User: The target is an outer membrane protein beta-barrel domain-containing protein from Sphingobacterium, possibly just one domain of it, and the binder is a nanobody.

Target sequence: MTATTVRAQHKKFSAQAFDGIIVGGYADNGAYINCTGPAMKYTTQKWNLTLGFLPSIKIKEDPSVVKNATFTPTLGFGATLTIFKHLALQVPAFYIPKTNVDNGRWTLGIGLGYKI

Starting nanobody: QVQLQESGGGLVQAGGSLRLSCAASGNTFFIVAMGWYRQAPGKERELVASIFGFVFTNYADSVKGRFTISRDNAKNTVYLQMNSLKPEDTAVYYCAAADVFNGNIDPLRPSSYDYWGQGTQVTVSS

Computed backbone of the complex, before any changes:
């Protein structure tokens, strides 16, 4: 094995935070947005995949409330797939806290994003 | 641990501008929120501006339209651009940061911030 061969093959995995991707989507009957977050990244020539934390803003259905105290910071965890260098697809998981009538639970969303 | 170092404070005339910088060093990979607080003599420390996840900013009402918080995508640095400064902006300004492992991830609350800088003095003269 040559040093050149090792260098060409060993950089598929990396740790990455805030990779210039903006994502919007739906989870738990509402909208969310994030810019990804601290993650492990697997990179190929055609696509990359991150798995990690997704600090997000959960948004009520009325877009005007984004500027008000009604938006909610929340922490998700999930996967973001980047293809064609710019298109992102995301599957986040968010924790829904316990209520008087329901136990806490995890829920999945789906999102689309763009890498700048 | 994470260390925060503020810079850019000083003396400025009312109506002037300053830009504060906060450089984070150490184990910064999991930092998901940063913000600026200030404390004037005889007053409690108050939020000035926060940024969550690079793009989600919040500002105290007293500074909206005059101050801008930003975070460099490639850097462990957050900035506070302060324009149209007033004498009541005089205070020690503190940088704060929160990691993802804090149980209270609300960028508006001081208890959400795990790390604090030593502060930089901003003095606005009439």
């Amino acid at each position: 094995m040559t040093a050149t061969t090792v260098r060409a093959q060993h950089k598929k995995f990396s740790a990455q935070a805030f990779d210039g991707i903006i994502v919007g989507g739906y989870a738990d009957n509402g909208a969310y947005i994030n810019c990804t977050g601290p993650a492990m990244k697997y990179t190929t020539q055609k696509w990359n995949l991150t798995l990690g934390f997704l600090p997000s803003i959960k948004i009520k259905e009325d877009p005007s409330v984004v500027k008000n105290a009604t938006f909610t910071p929340t922490l998700g965890f999930g996967a973001t797939l980047t293809i064609f260098k710019h298109l992102a697809l995301q599957v986040p998981a968010f924790y829904i806290p316990k209520t008087n009538v329901d136990n806490g639970r995890w829920t999945l969303g789906i999102g689309l994003g763009y890498k700048i | 641990q994470v260390q925060l170092q503020e810079s850019g404070g000083g003396l400025v005339q009312a109506g002037g501008s300053l830009r504060l910088s906060c450089a984070a060093s150490g184990n910064t990979f999991f930092i998901v929120a940063m913000g600026w607080y200030r404390q004037a003599p005889g007053k409690e420390r108050e939020l000035v501006a926060s940024i969550f996840g690079f793009v989600f900013t919040n500002y105290a009402d007293s500074v909206k339209g005059r101050f801008t918080i930003s975070r460099d995508n490639a850097k462990n640095t957050v900035y506070l651009q302060m324009n149209s400064l007033k004498p009541e902006d005089t205070a020690v300004y503190y940088c704060a940061a929160a990691d993802v492992f804090n149980g209270n991830i609300d960028p508006l609350r001081p208890s959400s911030y795990d790390y604090w800088g030593q502060g930089t003095q901003v003095t606005v003269s009439s």

What is the site like?

Advisor: It spans strands and loops rich in nonpolar residues, including target F18, I33, P38, F53, P55, I57, P73 and L75. The nanobody meets it with all three binding loops, CDR1 to CDR3. Numbering is sequential along each chain, not an antibody scheme. All structures and binding changes here are computational predictions, not observations.

User: What does F56H do in the binder's CDR2?

Advisor: The design ranks far lower than the start. Binder F56 lies against target I33, N34 and I57, and with histidine there is no reliable placement of the nanobody. A smaller, more polar ring probably suits the two isoleucines poorly.

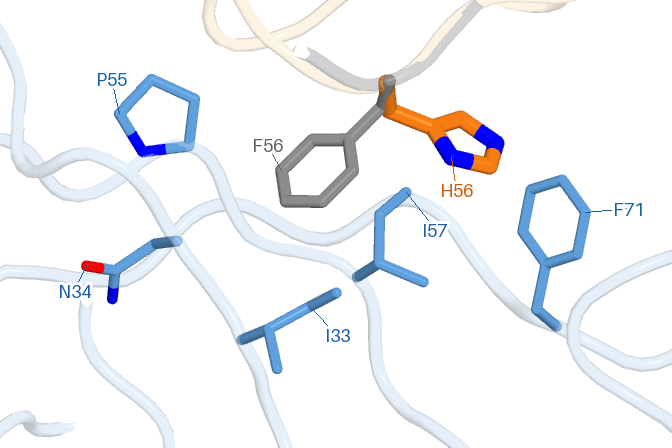
F56H is overlaid on the earlier pose near target I33, N34 and I57, with the old side chain gray, the new one orange and target residues blue. Each close-up shows one of several predicted models, with close polar atoms joined by dashes; the description keeps to bonds found in a majority of the models.

User: And F56I?

Advisor: It is predicted to destabilize the complex greatly, so F56 stays. The pose is again uncertain. Since isoleucine is nonpolar, the target patch around I33 and I57 seems to need phenylalanine's size or flat shape as well as its hydrophobicity.

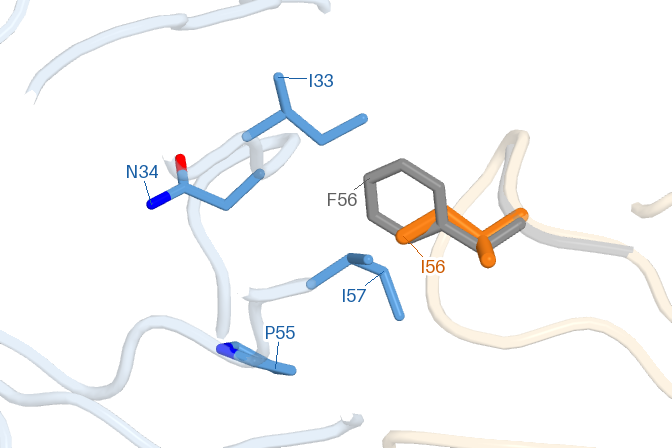
F56I is overlaid on the earlier pose beside target I33, N34, P55 and I57.

User: What about P107G with D114Q, both in CDR3?

Advisor: This design ranks higher and becomes the running best. Binder P107 rests on target P73, whereas G107 makes no lasting contact, and neither residue at binder position 114 does. The contacts don't explain the gain. Glycine may free the loop, but neither mutation can be credited alone.

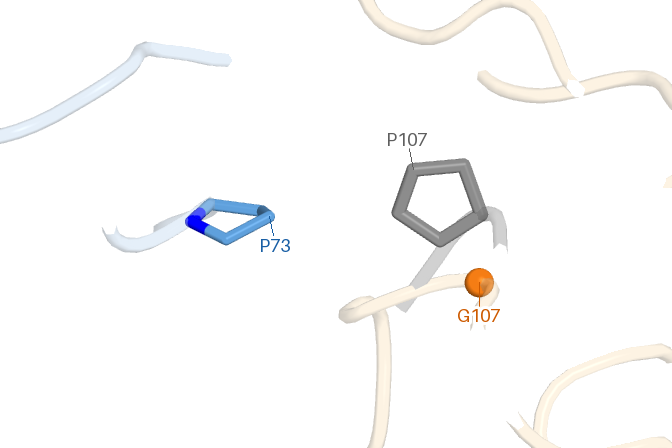
P107G is shown beside target P73.

User: With those carried forward, how does D106Y in CDR3 fare?

Advisor: It ranks about level with the running best and is not kept. Binder D106 only grazes target P73, while tyrosine reaches target T72, T74 and P97, and binder G107 gains a backbone-to-backbone hydrogen bond with target P73. However, binder F52 loses target I57 and binder I105 loses target T74, so gains and losses may cancel.

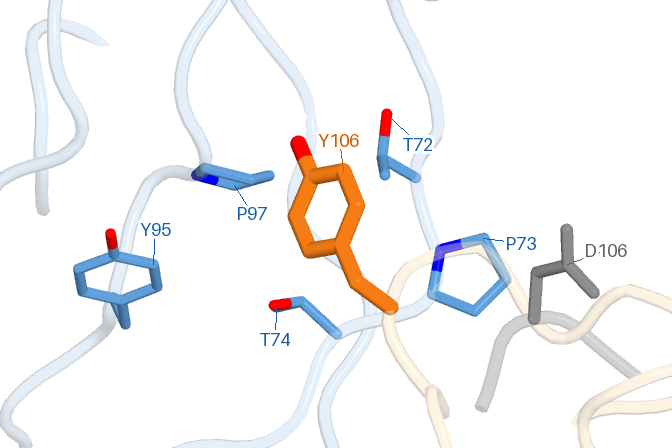
D106Y is shown near target T72, T74 and P97, with the old binder overlaid on the new pose.

User: What happens with F30E in CDR1?

Advisor: A large destabilization of the complex is predicted. Binder F30 sits against target P38 and F53, and the glutamate design has no dependable pose. Burying a charge against those nonpolar rings would likely cost its hydration with nothing in return.

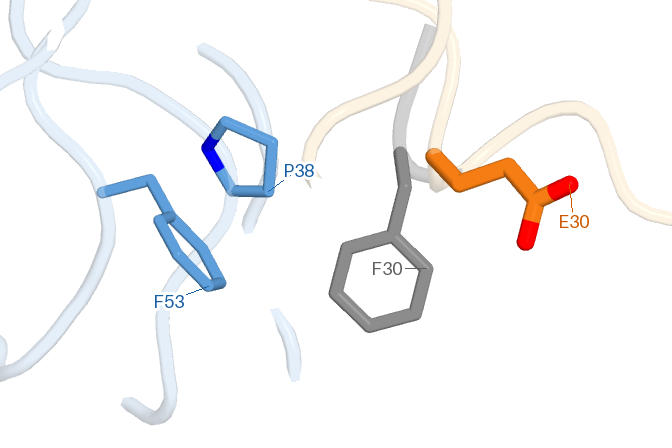
F30E is overlaid on the earlier pose next to target P38 and F53.

User: And F54Y in CDR2?

Advisor: This mutation is predicted to stabilize the complex and joins the running best. Binder F54 contacts target F18; tyrosine keeps that contact and adds target A17 and G37, although binder I105 slips off target T74. The hydroxyl extends the ring with no evident hydrogen bond, so broader coverage of these target loops is the likelier reason.

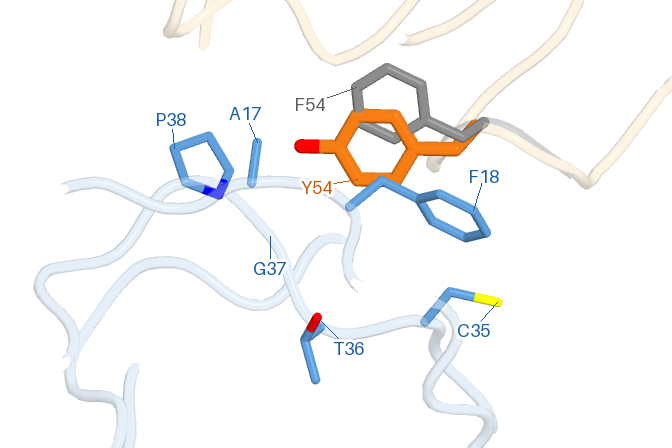
F54Y is shown among target A17, F18 and G37.

User: How about V55L in CDR2 together with I105E in CDR3?

Advisor: The pair ranks far lower than the running best. Binder V55 normally sits on target C35 and binder I105 on target L75, but the new design cannot be placed with confidence. Leucine might crowd its spot, or glutamate might put a charge against target L75. Either or both could be responsible.

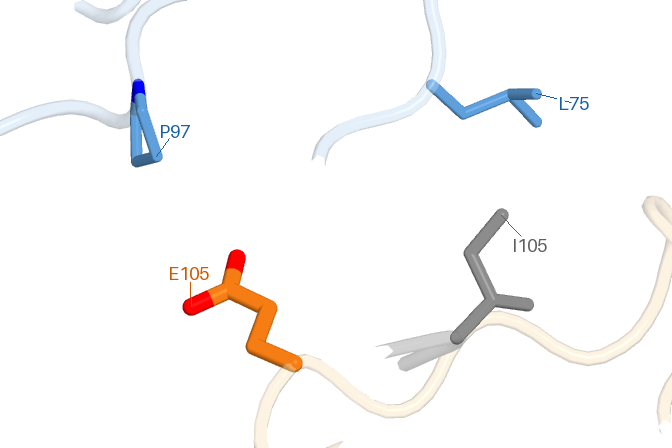
I105E is overlaid on the earlier pose near target L75 and P97.

User: What does Y54S do in CDR2?

Advisor: It ranks lower, so Y54 stays. Serine still touches target F18 but gives up A17 and G37. Both side chains carry a hydroxyl, which suggests that tyrosine's advantage depends on the reach and surface of its ring.

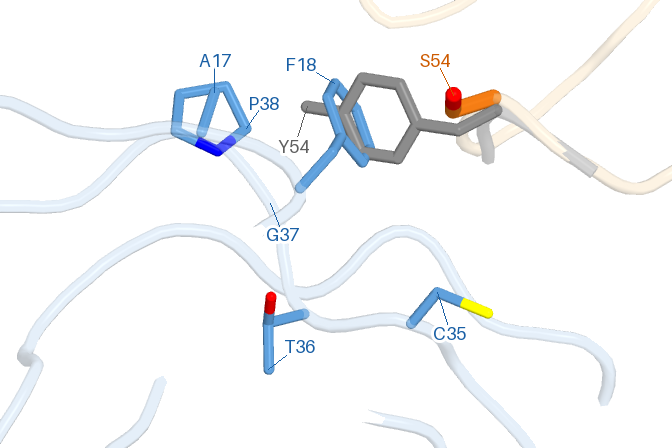
Y54S is shown with target A17, F18 and G37.

User: And F52T, in the same loop?

Advisor: It is predicted to destabilize the complex severely. Binder F52 spans target P55, S56, I57 and P73, and with threonine no clear binding arrangement emerges. A short, branched side chain probably cannot bridge those strand residues as a broad ring does.

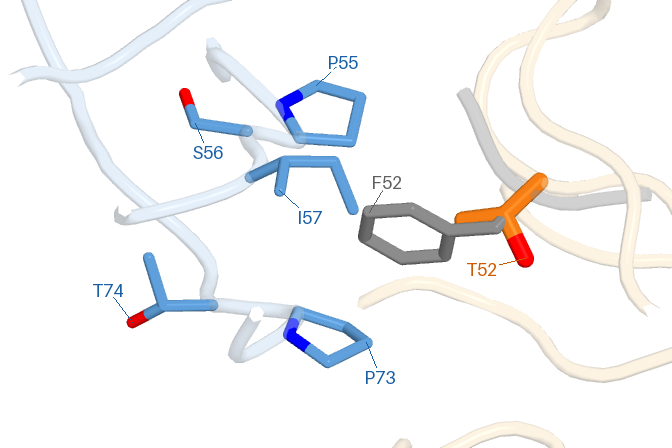
F52T is overlaid on the earlier pose by target P55, S56, I57 and P73.

User: What comes of F29R in CDR1 plus D106G in CDR3?

Advisor: That design falls far lower in the ranking. Binder F29 covers target A15, Q16, A17 and P38, while binder D106 just brushes target P73; the mutated pose is unreliable. Trading a well-packed ring for a charged chain is a plausible cause, but a second glycine beside G107 could also make CDR3 too loose.

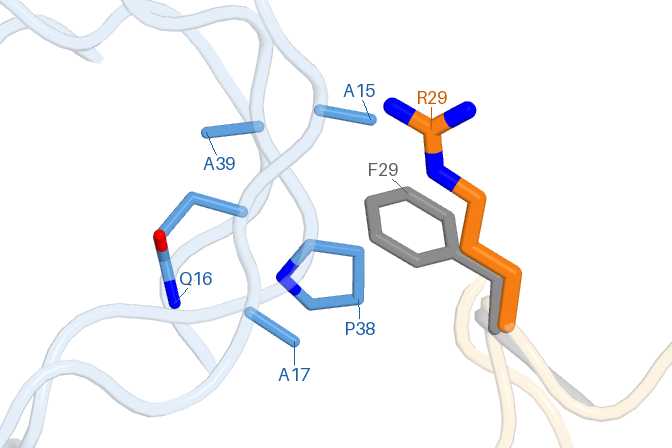
F29R is overlaid on the earlier pose near target A15, Q16, A17 and P38.

User: How does F52N in CDR2 compare with the running best?

Advisor: It ranks far lower, with no trustworthy pose. Asparagine has a flat amide, but it is small and polar, and likely a poor substitute for the phenyl ring against target P55, I57 and P73.

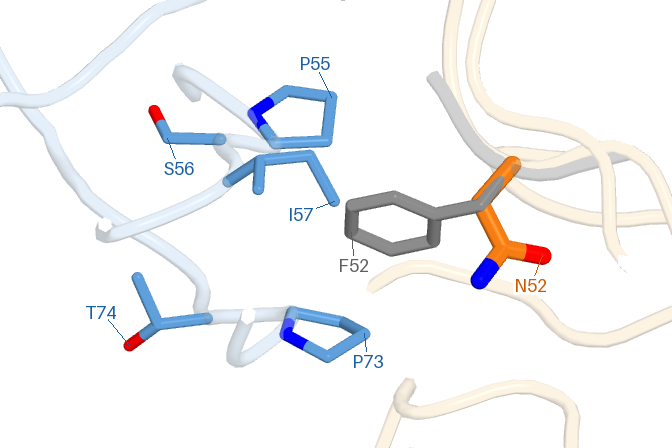
F52N is overlaid on the earlier pose beside target P55, I57 and P73.

User: And F52H with G53M, both in CDR2?

Advisor: Together they are predicted to destabilize the complex greatly, and the new contacts are uncertain. Histidine offers a more polar ring to the target prolines that binder F52 covers. Binder G53 lightly touches target C35 and P55, where methionine may not fit. The two effects cannot be separated.

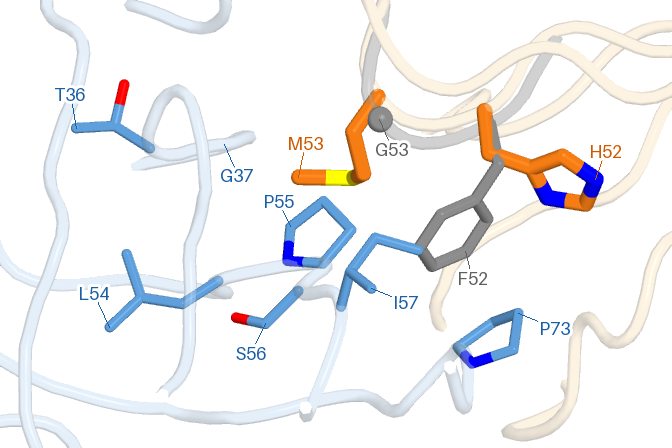
F52H and G53M are overlaid on the earlier pose near target G37, P55, I57 and P73.

User: What about D106E in CDR3?

Advisor: It ranks higher and becomes the running best. Where aspartate skims target P73, glutamate settles against target T72. Binder I105 regains target T74, binder G107 forms a backbone hydrogen bond with target P73, and binder L108 leans on that proline too. The charge is unchanged, so the extra methylene may help seat the loop. Unlike tyrosine here, glutamate does not cost binder F52 its contact with target I57.

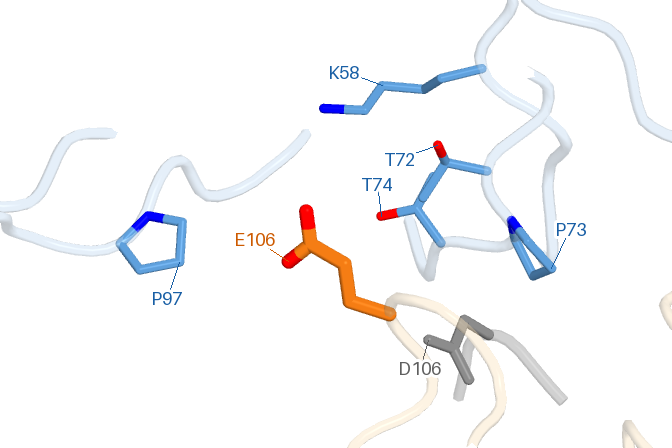
D106E is shown near target T72, P73 and T74, with the old binder overlaid on the new pose.

User: What does V55G do in CDR2?

Advisor: The design ranks far lower. Binder V55 now nestles against target F18 and C35, and with glycine the nanobody's position is in doubt. Removing the side chain probably leaves a gap and loosens the loop between binder Y54 and F56.

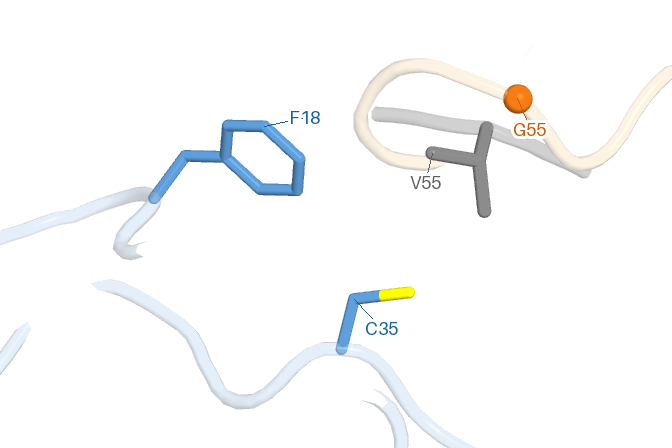
V55G is overlaid on the earlier pose next to target F18 and C35.

User: And I105L with G107N in CDR3?

Advisor: Predicted stability is essentially unchanged, and the running best stays. Binder L105 keeps target L75 but loses T74, and binder N107 only grazes target P73, without glycine's backbone hydrogen bond. Those lost contacts may be dispensable, although the paired mutations could hide compensating effects.

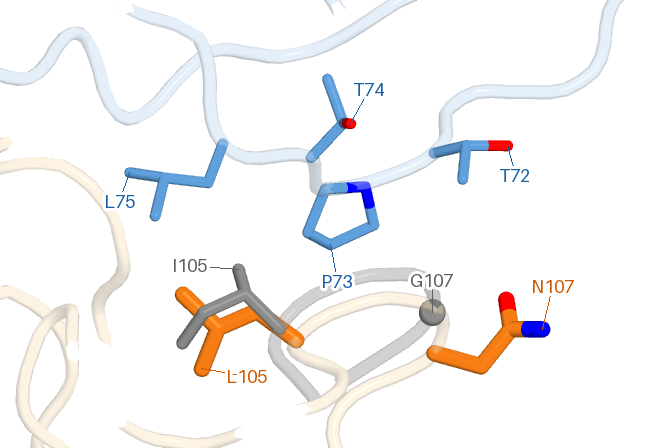
I105L and G107N are shown along target T72, P73, T74 and L75.

User: Which design is best overall?

Advisor: The one carrying F54Y, D106E, P107G and D114Q. It ranks far higher than the start, and its interface is predicted with confidence.

Final nanobody: QVQLQESGGGLVQAGGSLRLSCAASGNTFFIVAMGWYRQAPGKERELVASIFGYVFTNYADSVKGRFTISRDNAKNTVYLQMNSLKPEDTAVYYCAAADVFNGNIEGLRPSSYQYWGQGTQVTVSS

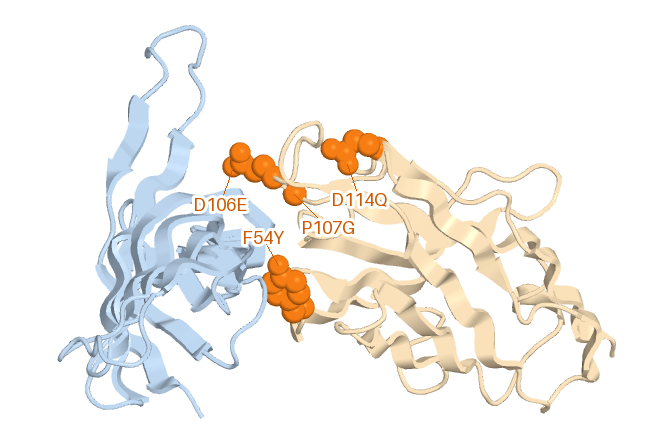
The whole final complex is shown with the target pale blue, the binder pale orange and side chains that differ from the start as orange spheres.

User: So what does this target want from a binder?

Advisor: The predictions favor a broad aromatic, nonpolar face: binder F30 on target P38 and F53, binder F52 across target P55, I57 and P73, and binder F56 on target I33 and I57. Within CDR2 they also favor tyrosine at 54 over the target loops and valine at 55. Binder F29, V32, V100 and I105 add nonpolar packing, though none is tested alone.

Along the target strand from T72 to L75, CDR3 appears more tolerant, doing best with glutamate at 106 and glycine at 107, the latter introduced alongside Q114. The predictions argue against shrinking the central side chains, replacing the phenylalanines at 30, 52 or 56 with polar or charged residues, or assuming that any hydrophobic residue can stand in for a ring.